The starting design is a 121-residue nanobody that sits across several strands and neighbouring loops of an acetyltransferase from Secundilactobacillus oryzae. Every structure and binding effect described here is computed, not measured.

Target sequence: MTSQVLGIVLRKTGELIGCVGLYERMQDSGEPDANGRELGYMLSESAWSNGYMTEATAAIIRFAFEELRLERLYASCFEENLASMRILEKNGFQFVGQMTHSPIALFQPGQTEFFFELAFSDWQKSEKH

Starting nanobody, numbered sequentially rather than by an antibody scheme: QVQLQESGGGLVQPGGSLRLSCAASGRTSGILEISWFRQAPGKEREFVAVARVFFSQRFYADSVQGRFTVSRDDAKNTVYLQMNSLKPEDTAVYYCAIPQLTDSGGSEEYWGQGTQVTVSA

A model of the two together, with the target as the first chain:
């Protein structure tokens, strides 16, 4: 199984407002990671409220851990993207490192990208009282 | 430590094609992207293309868009640069590079030795 992408639909209107997906993560061996996936999402501009995305992200995390039985999720966001960072933090992702892109790169020159992970064991703890 | 080894450079006529390879070895865990840069005589080093792990994203400099394609071999840490419709201005030493992941600001990069591409009538 290479990737799973889910649409995000507003319950009230039935409108498709974005998507969130679990994407294949490659290991050093060159084989797909059977126990981990990359999490990514896209929202329409009308749906940039982090309330909907936080809920949708929580739902796909639960699906990843409970249905797919994954052990770890991976994510990244750029330093200035506070909304994305807040969504990841609210869902228990842990910061694991950063890199600053070259000022001569085309992709995000000079920008700092933060990397996050969420382990099943840490997620499981946060689900308990 | 990561070691990067480039290959595939050479002499080619205008309109021709070459395929460069960049193989990463050593401590390759945590590599999230591999980039191509080039430096022509008397010019500054410039970005050419990048292959990212996250979402399999690919980006290209305007000067090579539509002519060059970067790809990754999913079975290993190797990135390719397919160069088509080559022009004399593509003549340069081509380098691959990877950024170092850190827990603080700043950047460090690992670079290959470079491979010469010469496009000559």
């Amino acid at each position: 199984m290479t990737s799973q992408v889910l649409g995000i639909v507003l319950r009230k209107t039935g409108e498709l407002i974005g998507c969130v997906g679990l994407y294949e993560r490659m290991q050093d061996s060159g084989e797909p990671d059977a126990n981990g996936r990359e999490l990514g999402y896209m929202l329409s501009e009308s749906a940039w409220s982090n309330g909907y995305m936080t809920e949708a992200t929580a739902a796909i995390i639960r699906f990843a851990f409970e249905e797919l039985r994954l052990e770890r999720l991976y994510a990244s966001c750029f330093e200035e993207n506070l909304a994305s960072m807040r969504i990841l933090e609210k869902n228990g992702f842990q910061f694991v490192g950063q890199m600053t892109h070259s000022p001569i790169a085309l992709f995000q020159p000079g920008q700092t990208e933060f990397f996050f992970e969420l382990a099943f064991s840490d997620w499981q703890k946060s689900e308990k009282h | 430590q990561v070691q990067l080894q480039e290959s595939g450079g050479g002499l080619v006529q205008p309109g021709g094609s070459l395929r460069l390879s960049c193989a990463a070895s050593g401590r390759t865990s945590g590599i999230l992207e591999i980039s191509w840069f080039r430096q022509a005589p008397g010019k500054e080093r410039e970005f050419v293309a990048v292959a990212r792990v996250f979402f399999s994203q690919r980006f290209y400099a305007d000067s090579v868009q539509g002519r060059f394609t970067v790809s990754r071999d999913d079975a290993k840490n190797t990135v390719y640069l397919q160069m088509n419709s080559l022009k004399p201005e593509d003549t340069a030493v081509y380098y691959c590079a990877i950024p170092q992941l850190t827990d603080s600001g700043g950047s460090e990069e690992y670079w290959g030795q470079g491979t010469q591409v010469t496009v000559s009538a």

The binder's Leu32, Glu33, Pro99 and Leu101 cover a strand surface around target Met99 and Phe115. Its Phe37, Phe47 and Phe59 meet a hydrophobic target loop, Ile104 to Phe107. In CDR2, Arg52 forms a salt bridge with target Glu113, while Phe54 and Phe55 lie by target Glu38. Each step edits the best design so far, called the parent.

## Step 1: S107K

S107K may render the binder less potent than the parent, the prediction suggests. Ser107 in CDR3 rests against target Thr100. With lysine, no reliable pose emerges, so a poor fit for the long, charged side chain is only an inference. Serine stays.

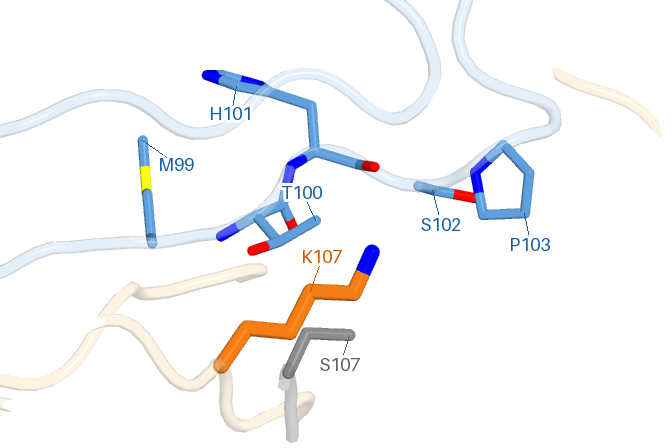
S107K laid onto the parent's pose near target Met99, Thr100 and His101, with the old side chain gray, the new one orange and target residues blue. Throughout, dashed lines are the polar contacts of just the one model drawn; the discussion ignores those that don't recur across predictions.

## Step 2: E33I

Bearing E33I, the binder is predicted to bind less strongly. Glu33 in CDR1 lies against target Met99. Isoleucine might seem a natural partner for methionine, but the variant cannot be placed with confidence, suggesting that hydrophobicity alone is insufficient here. The edit is dropped.

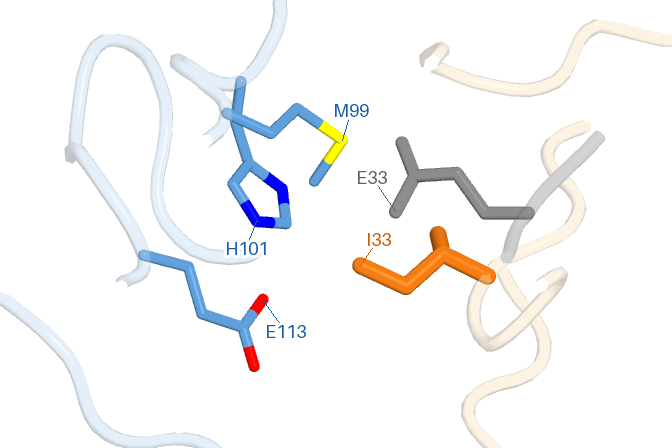
E33I beside target Met99, His101 and Glu113.

## Step 3: V53N/G105Y

The computed interface for V53N/G105Y is likely worse than the parent's. Binder Val53 and Gly105 only graze target Glu38 and Gln98, respectively. These marginal contacts do not explain the loss, and the variant's pose is uncertain. Neither edit is kept.

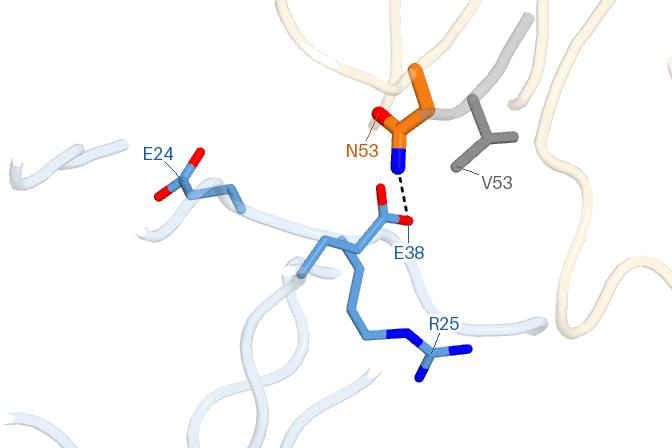
V53N near target Glu24, Arg25 and Glu38.

## Step 4: L101F/T102Q

Given L101F/T102Q, binding is expected to diminish. In CDR3, Leu101 fits against target Gly97, Gln98 and Phe115, and Thr102 pairs backbone to backbone with Gln98. Larger side chains may disturb this close approach, though no dependable pose shows it. The parent stands.

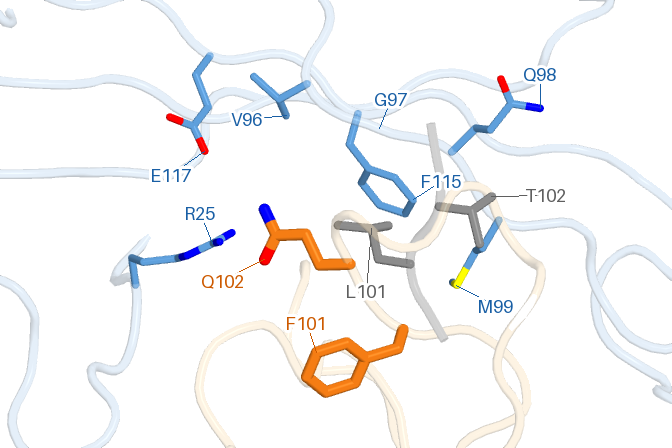
L101F/T102Q overlaid on the parent's pose, by target Gly97, Gln98 and Phe115.

## Step 5: E33W/F54W

In the E33W/F54W variant, the binder's predicted hold is weaker. The parent's Glu33 touches target Met99, and its Phe54 nestles among target Glu38, Tyr74, Ala75, Ser76 and Phe115. Either indole may be too bulky, but the new arrangement is unresolved. Both edits are discarded.

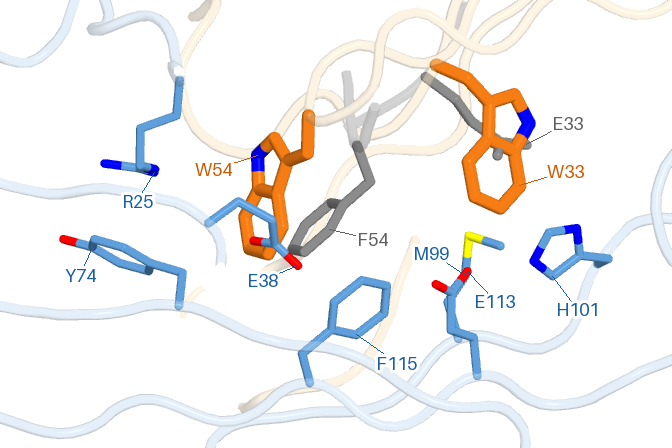
E33W/F54W among target Glu38, Tyr74, Met99 and Phe115.

## Step 6: L32Q/L101F

L32Q/L101F may leave the binder less potent, as modelled. Both leucines contact target Phe115. Making one polar and enlarging the other could spoil the nonpolar cover over that ring, although the variant has no trustworthy pose. The leucines remain.

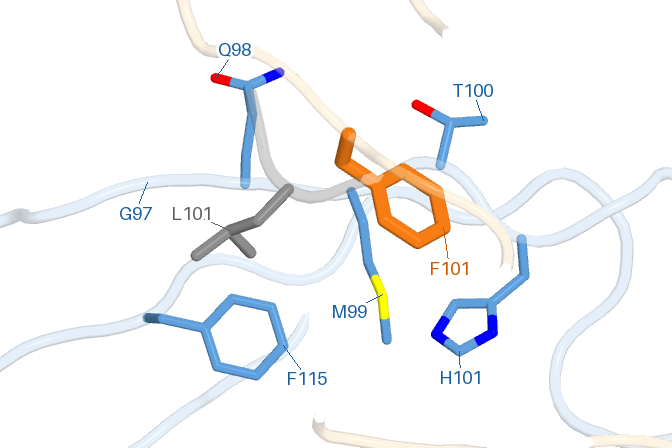
L101F superimposed on the parent's pose, near target Gly97, Gln98 and Phe115.

## Step 7: L32I/F54K

Bearing L32I/F54K, the binder is predicted to bind far more strongly. Ile32 keeps the contact with target Phe115 and adds Met99. Lys54 gives up most of the ring's packing but stays against target Glu38 and hydrogen-bonds to both the backbone and side chain of Ser76.

Elsewhere, binder Phe47 takes over target Ile104 from Phe37, Val50 reaches target Leu106, and Asp74 meets target Gly30, while Phe55 loses its backbone hydrogen bond to target Glu38. Fuller nonpolar packing and an amine suited to a polar site may both contribute. The pair becomes the parent.

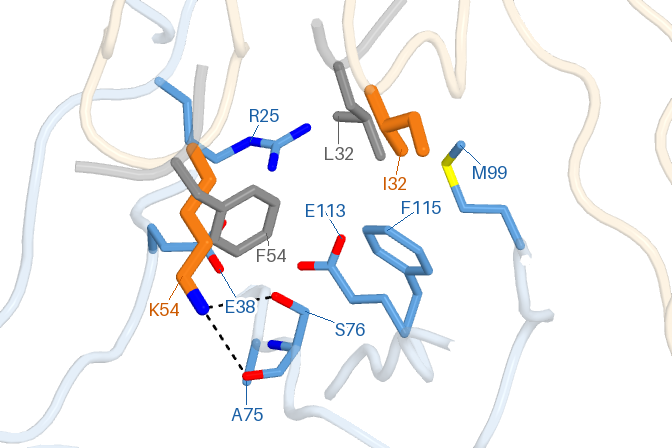
L32I/F54K with target Glu38, Ser76, Met99 and Phe115.

## Step 8: G30R/E33Y

For G30R/E33Y, the modelled interface is likely far worse than the parent's. Binder Gly30 has no steady partner, whereas Arg30 hydrogen-bonds to the backbone of target Val96. Where Glu33 only brushes target Met99 and His101, Tyr33 lies against both, reaches Phe107 and hydrogen-bonds to Glu113.

However, the pose shifts. Binder Arg52 leaves target Phe107 and Glu113 for a salt bridge with Glu38. Binder Lys54 leaves Glu38 for target Asp28, close to the like charge of Arg25. This rearrangement may outweigh the gains, though neither edit can be blamed alone. The parent is retained.

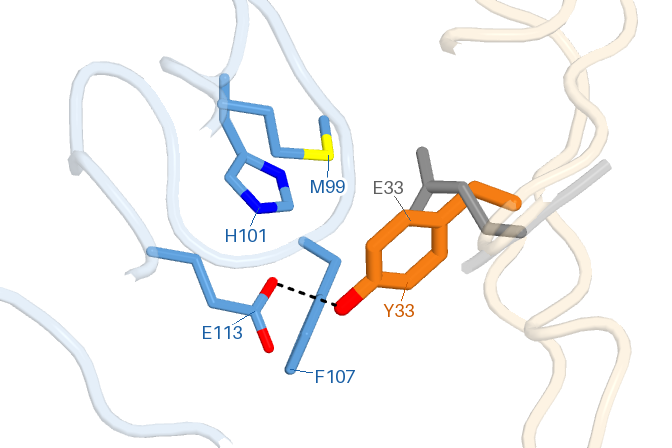
E33Y against target Met99, His101, Phe107 and Glu113.

## Step 9: V53G/K54F

Given V53G/K54F, weaker binding is expected. Glycine loses Val53's contact with target Arg25. Phe54 settles along target Glu38 to Gly40 and makes a backbone hydrogen bond to Glu38, but cannot replace lysine's bonds to Ser76. Either loss, or a looser CDR2, could be responsible. Both edits are dropped.

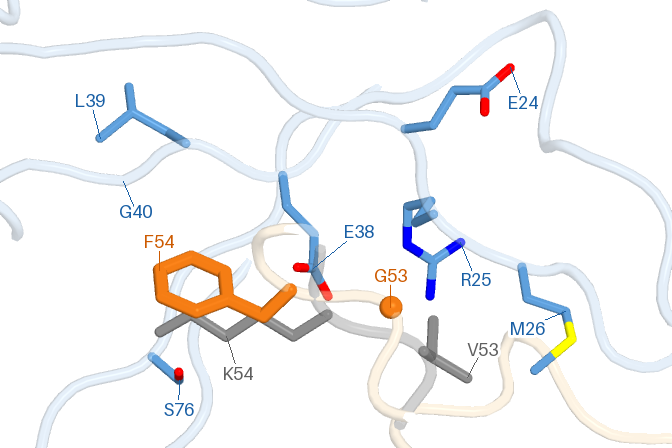
V53G/K54F near target Arg25, Glu38, Gly40 and Ser76.

## Step 10: S29H

In the S29H variant, the computed hold is about unchanged. Ser29 in CDR1 skims target Asp28, and histidine finds no lasting partner, suggesting a peripheral position. Binder Arg72 replaces Asp74 against target Gly30. The edit is not adopted.

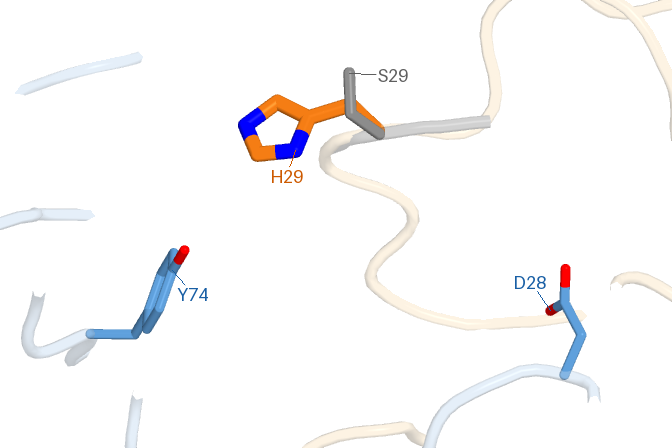
S29H with target Asp28 and Tyr74.

## Step 11: S29D/F59Y

S29D/F59Y is predicted to leave the binder about as potent as the parent. Asp29 makes no steady contact, and Tyr59 leans on target Phe107 as Phe59 does. The ring appears to do the work, with little added by the hydroxyl. The parent stays.

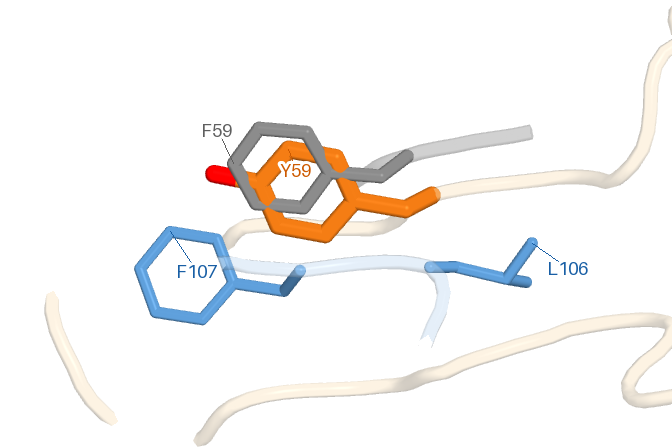
F59Y beside target Leu106 and Phe107.

## Step 12: E33Y/P99T

Bearing E33Y/P99T, the binder is expected to bind more strongly. Tyr33 replaces glutamate's glancing contacts with packing against target Met99, His101 and Phe107, plus a hydrogen bond to Glu113. Thr99 in CDR3 touches target Met99, as proline does.

The pose shifts, and binder Lys54 trades target Glu38 and Ser76 for a backbone bond with Met26 and contact with Arg25, despite their like charges. Tyr33 has the same partners as in step 8, but Arg52 now keeps its own, so the companion edit appears to matter. Both edits are carried forward.

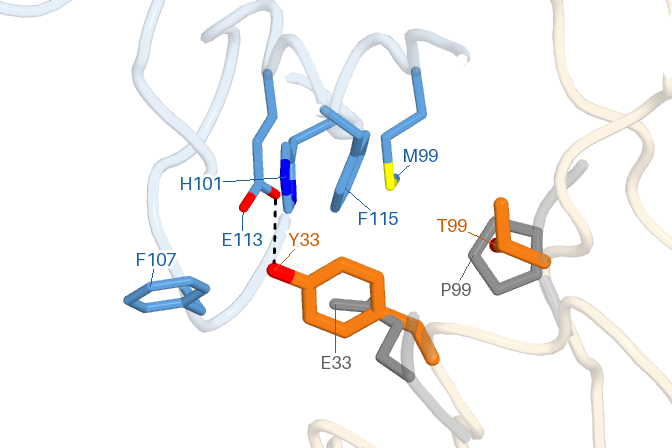
E33Y/P99T among target Met99, His101, Phe107 and Glu113.

## Step 13: I32L

The predicted interface for I32L is likely on a par with the parent's. Both isomers contact target Met99 and Phe115, so branching seems unimportant in this setting. Isoleucine is retained.

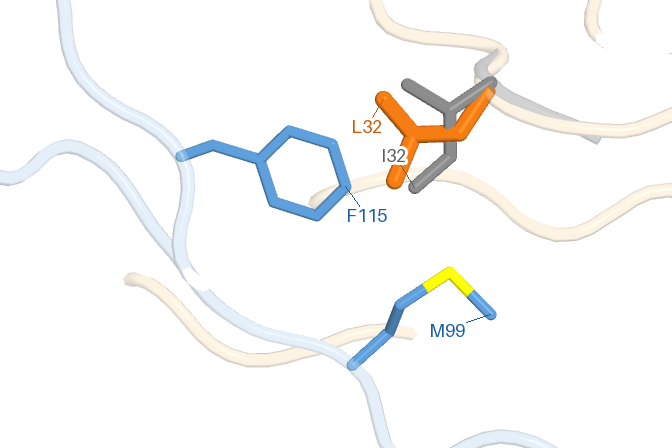
I32L against target Met99 and Phe115.

## Step 14: Y33F/S107G

Given Y33F/S107G, binding is expected to fall sharply. Phenylalanine lacks the hydroxyl that Tyr33 offers target Glu113. Binder Ser107 by now touches target Met99 and hydrogen-bonds to the Gln98 backbone, and glycine removes its side chain. The missing hydroxyls are a plausible cause, but no reliable pose emerges and their effects cannot be separated. Neither edit is kept.

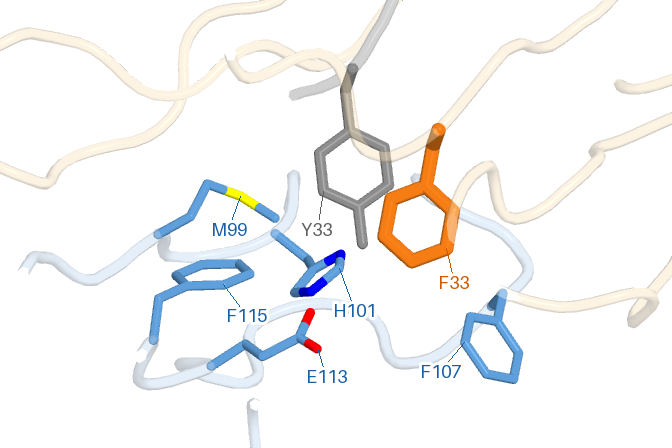
Y33F near target Met99, His101, Phe107 and Glu113.

## Step 15: F55Q

In the F55Q variant, the binder's modelled hold is stronger. Phe55 simply rests against target Glu38, while glutamine preserves that contact and adds a hydrogen bond. An amide donor probably suits the carboxylate better than a nonpolar ring does. This variant becomes the parent.

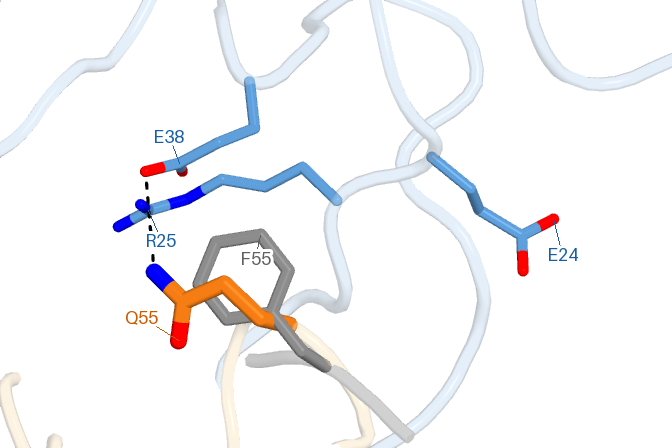
F55Q beside target Glu24, Arg25 and Glu38.

## Step 16: S56G

S56G may leave the binder's predicted potency much as it is. Ser56 in CDR2 scarcely reaches target Met26, and glycine has no steady contact, so there seems little to lose. Serine stays.

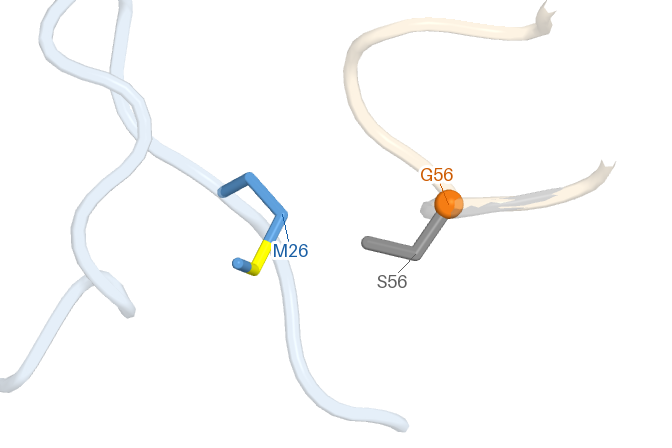
S56G near target Met26.

## Step 17: I32L/Y33E

Bearing I32L/Y33E, the binder is predicted to bind far less strongly. Leu32 retains target Met99 and Phe115, but Glu33 keeps only Met99, losing His101, Phe107 and the bond to Glu113. Binder Lys54 returns to target Glu38, and Val53 takes over target Met26.

Because I32L alone is neutral in step 13, Y33E is the likely cause: it removes a well-packed ring and may bring a negative charge near target Glu113. Both edits are rejected.

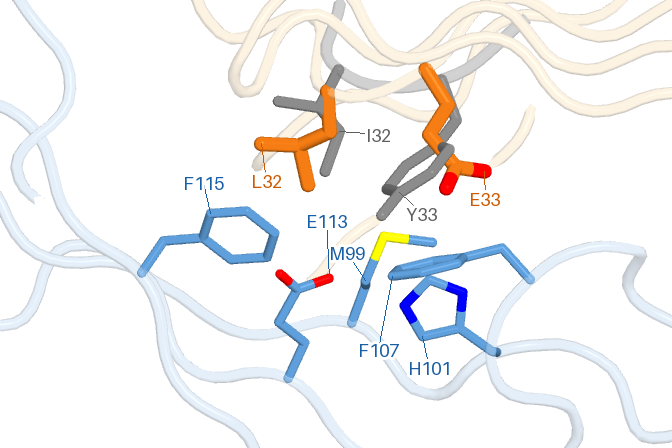
I32L/Y33E with target Met99, His101, Phe107, Glu113 and Phe115.

## The resulting design

The best design comes from step 15 and carries L32I/E33Y/F54K/F55Q/P99T. It is predicted to bind far better than the start, with a confidently modelled interface.

Final sequence: QVQLQESGGGLVQPGGSLRLSCAASGRTSGIIYISWFRQAPGKEREFVAVARVKQSQRFYADSVQGRFTVSRDDAKNTVYLQMNSLKPEDTAVYYCAITQLTDSGGSEEYWGQGTQVTVSA

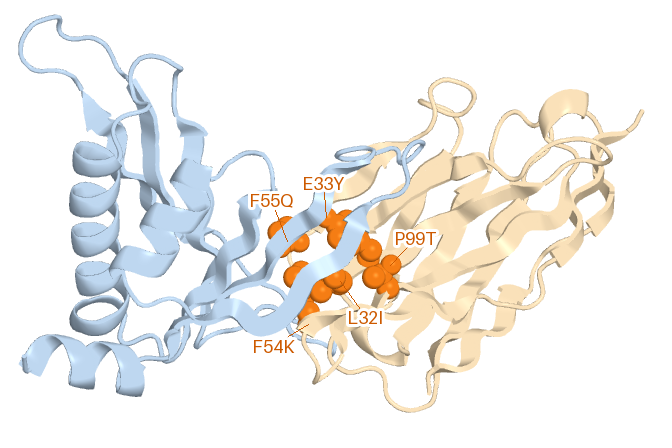
The whole final complex, with the target pale blue, the binder pale orange and side chains that differ from the start as orange spheres.

## What this target wants

The predictions favor nonpolar cover over target Met99 and Phe115, supplied by isoleucine or leucine at binder position 32 and leucine at 101. At 33 they favor tyrosine, here alongside Thr99, with its ring packed and its hydroxyl bonded to target Glu113. Binder Arg52 pairs with that same glutamate, while Phe47, Val50 and an aromatic residue at 59 cover the target's hydrophobic loop.

Near target Glu38 and Asp28, polar side chains are favored. The clearest case is binder Gln55, which hydrogen-bonds to Glu38. Binder Lys54, which ends in a salt bridge with Asp28, is supported only by paired edits.

The predictions give little reason to alter binder positions 29 or 56. They argue against isoleucine or glutamate at 33 and lysine at 107. More tentatively, since the edits come in pairs, they disfavor phenylalanine at 101, removing the hydroxyls at 33 and 107 together, and changes that pull binder Arg52 away from target Glu113.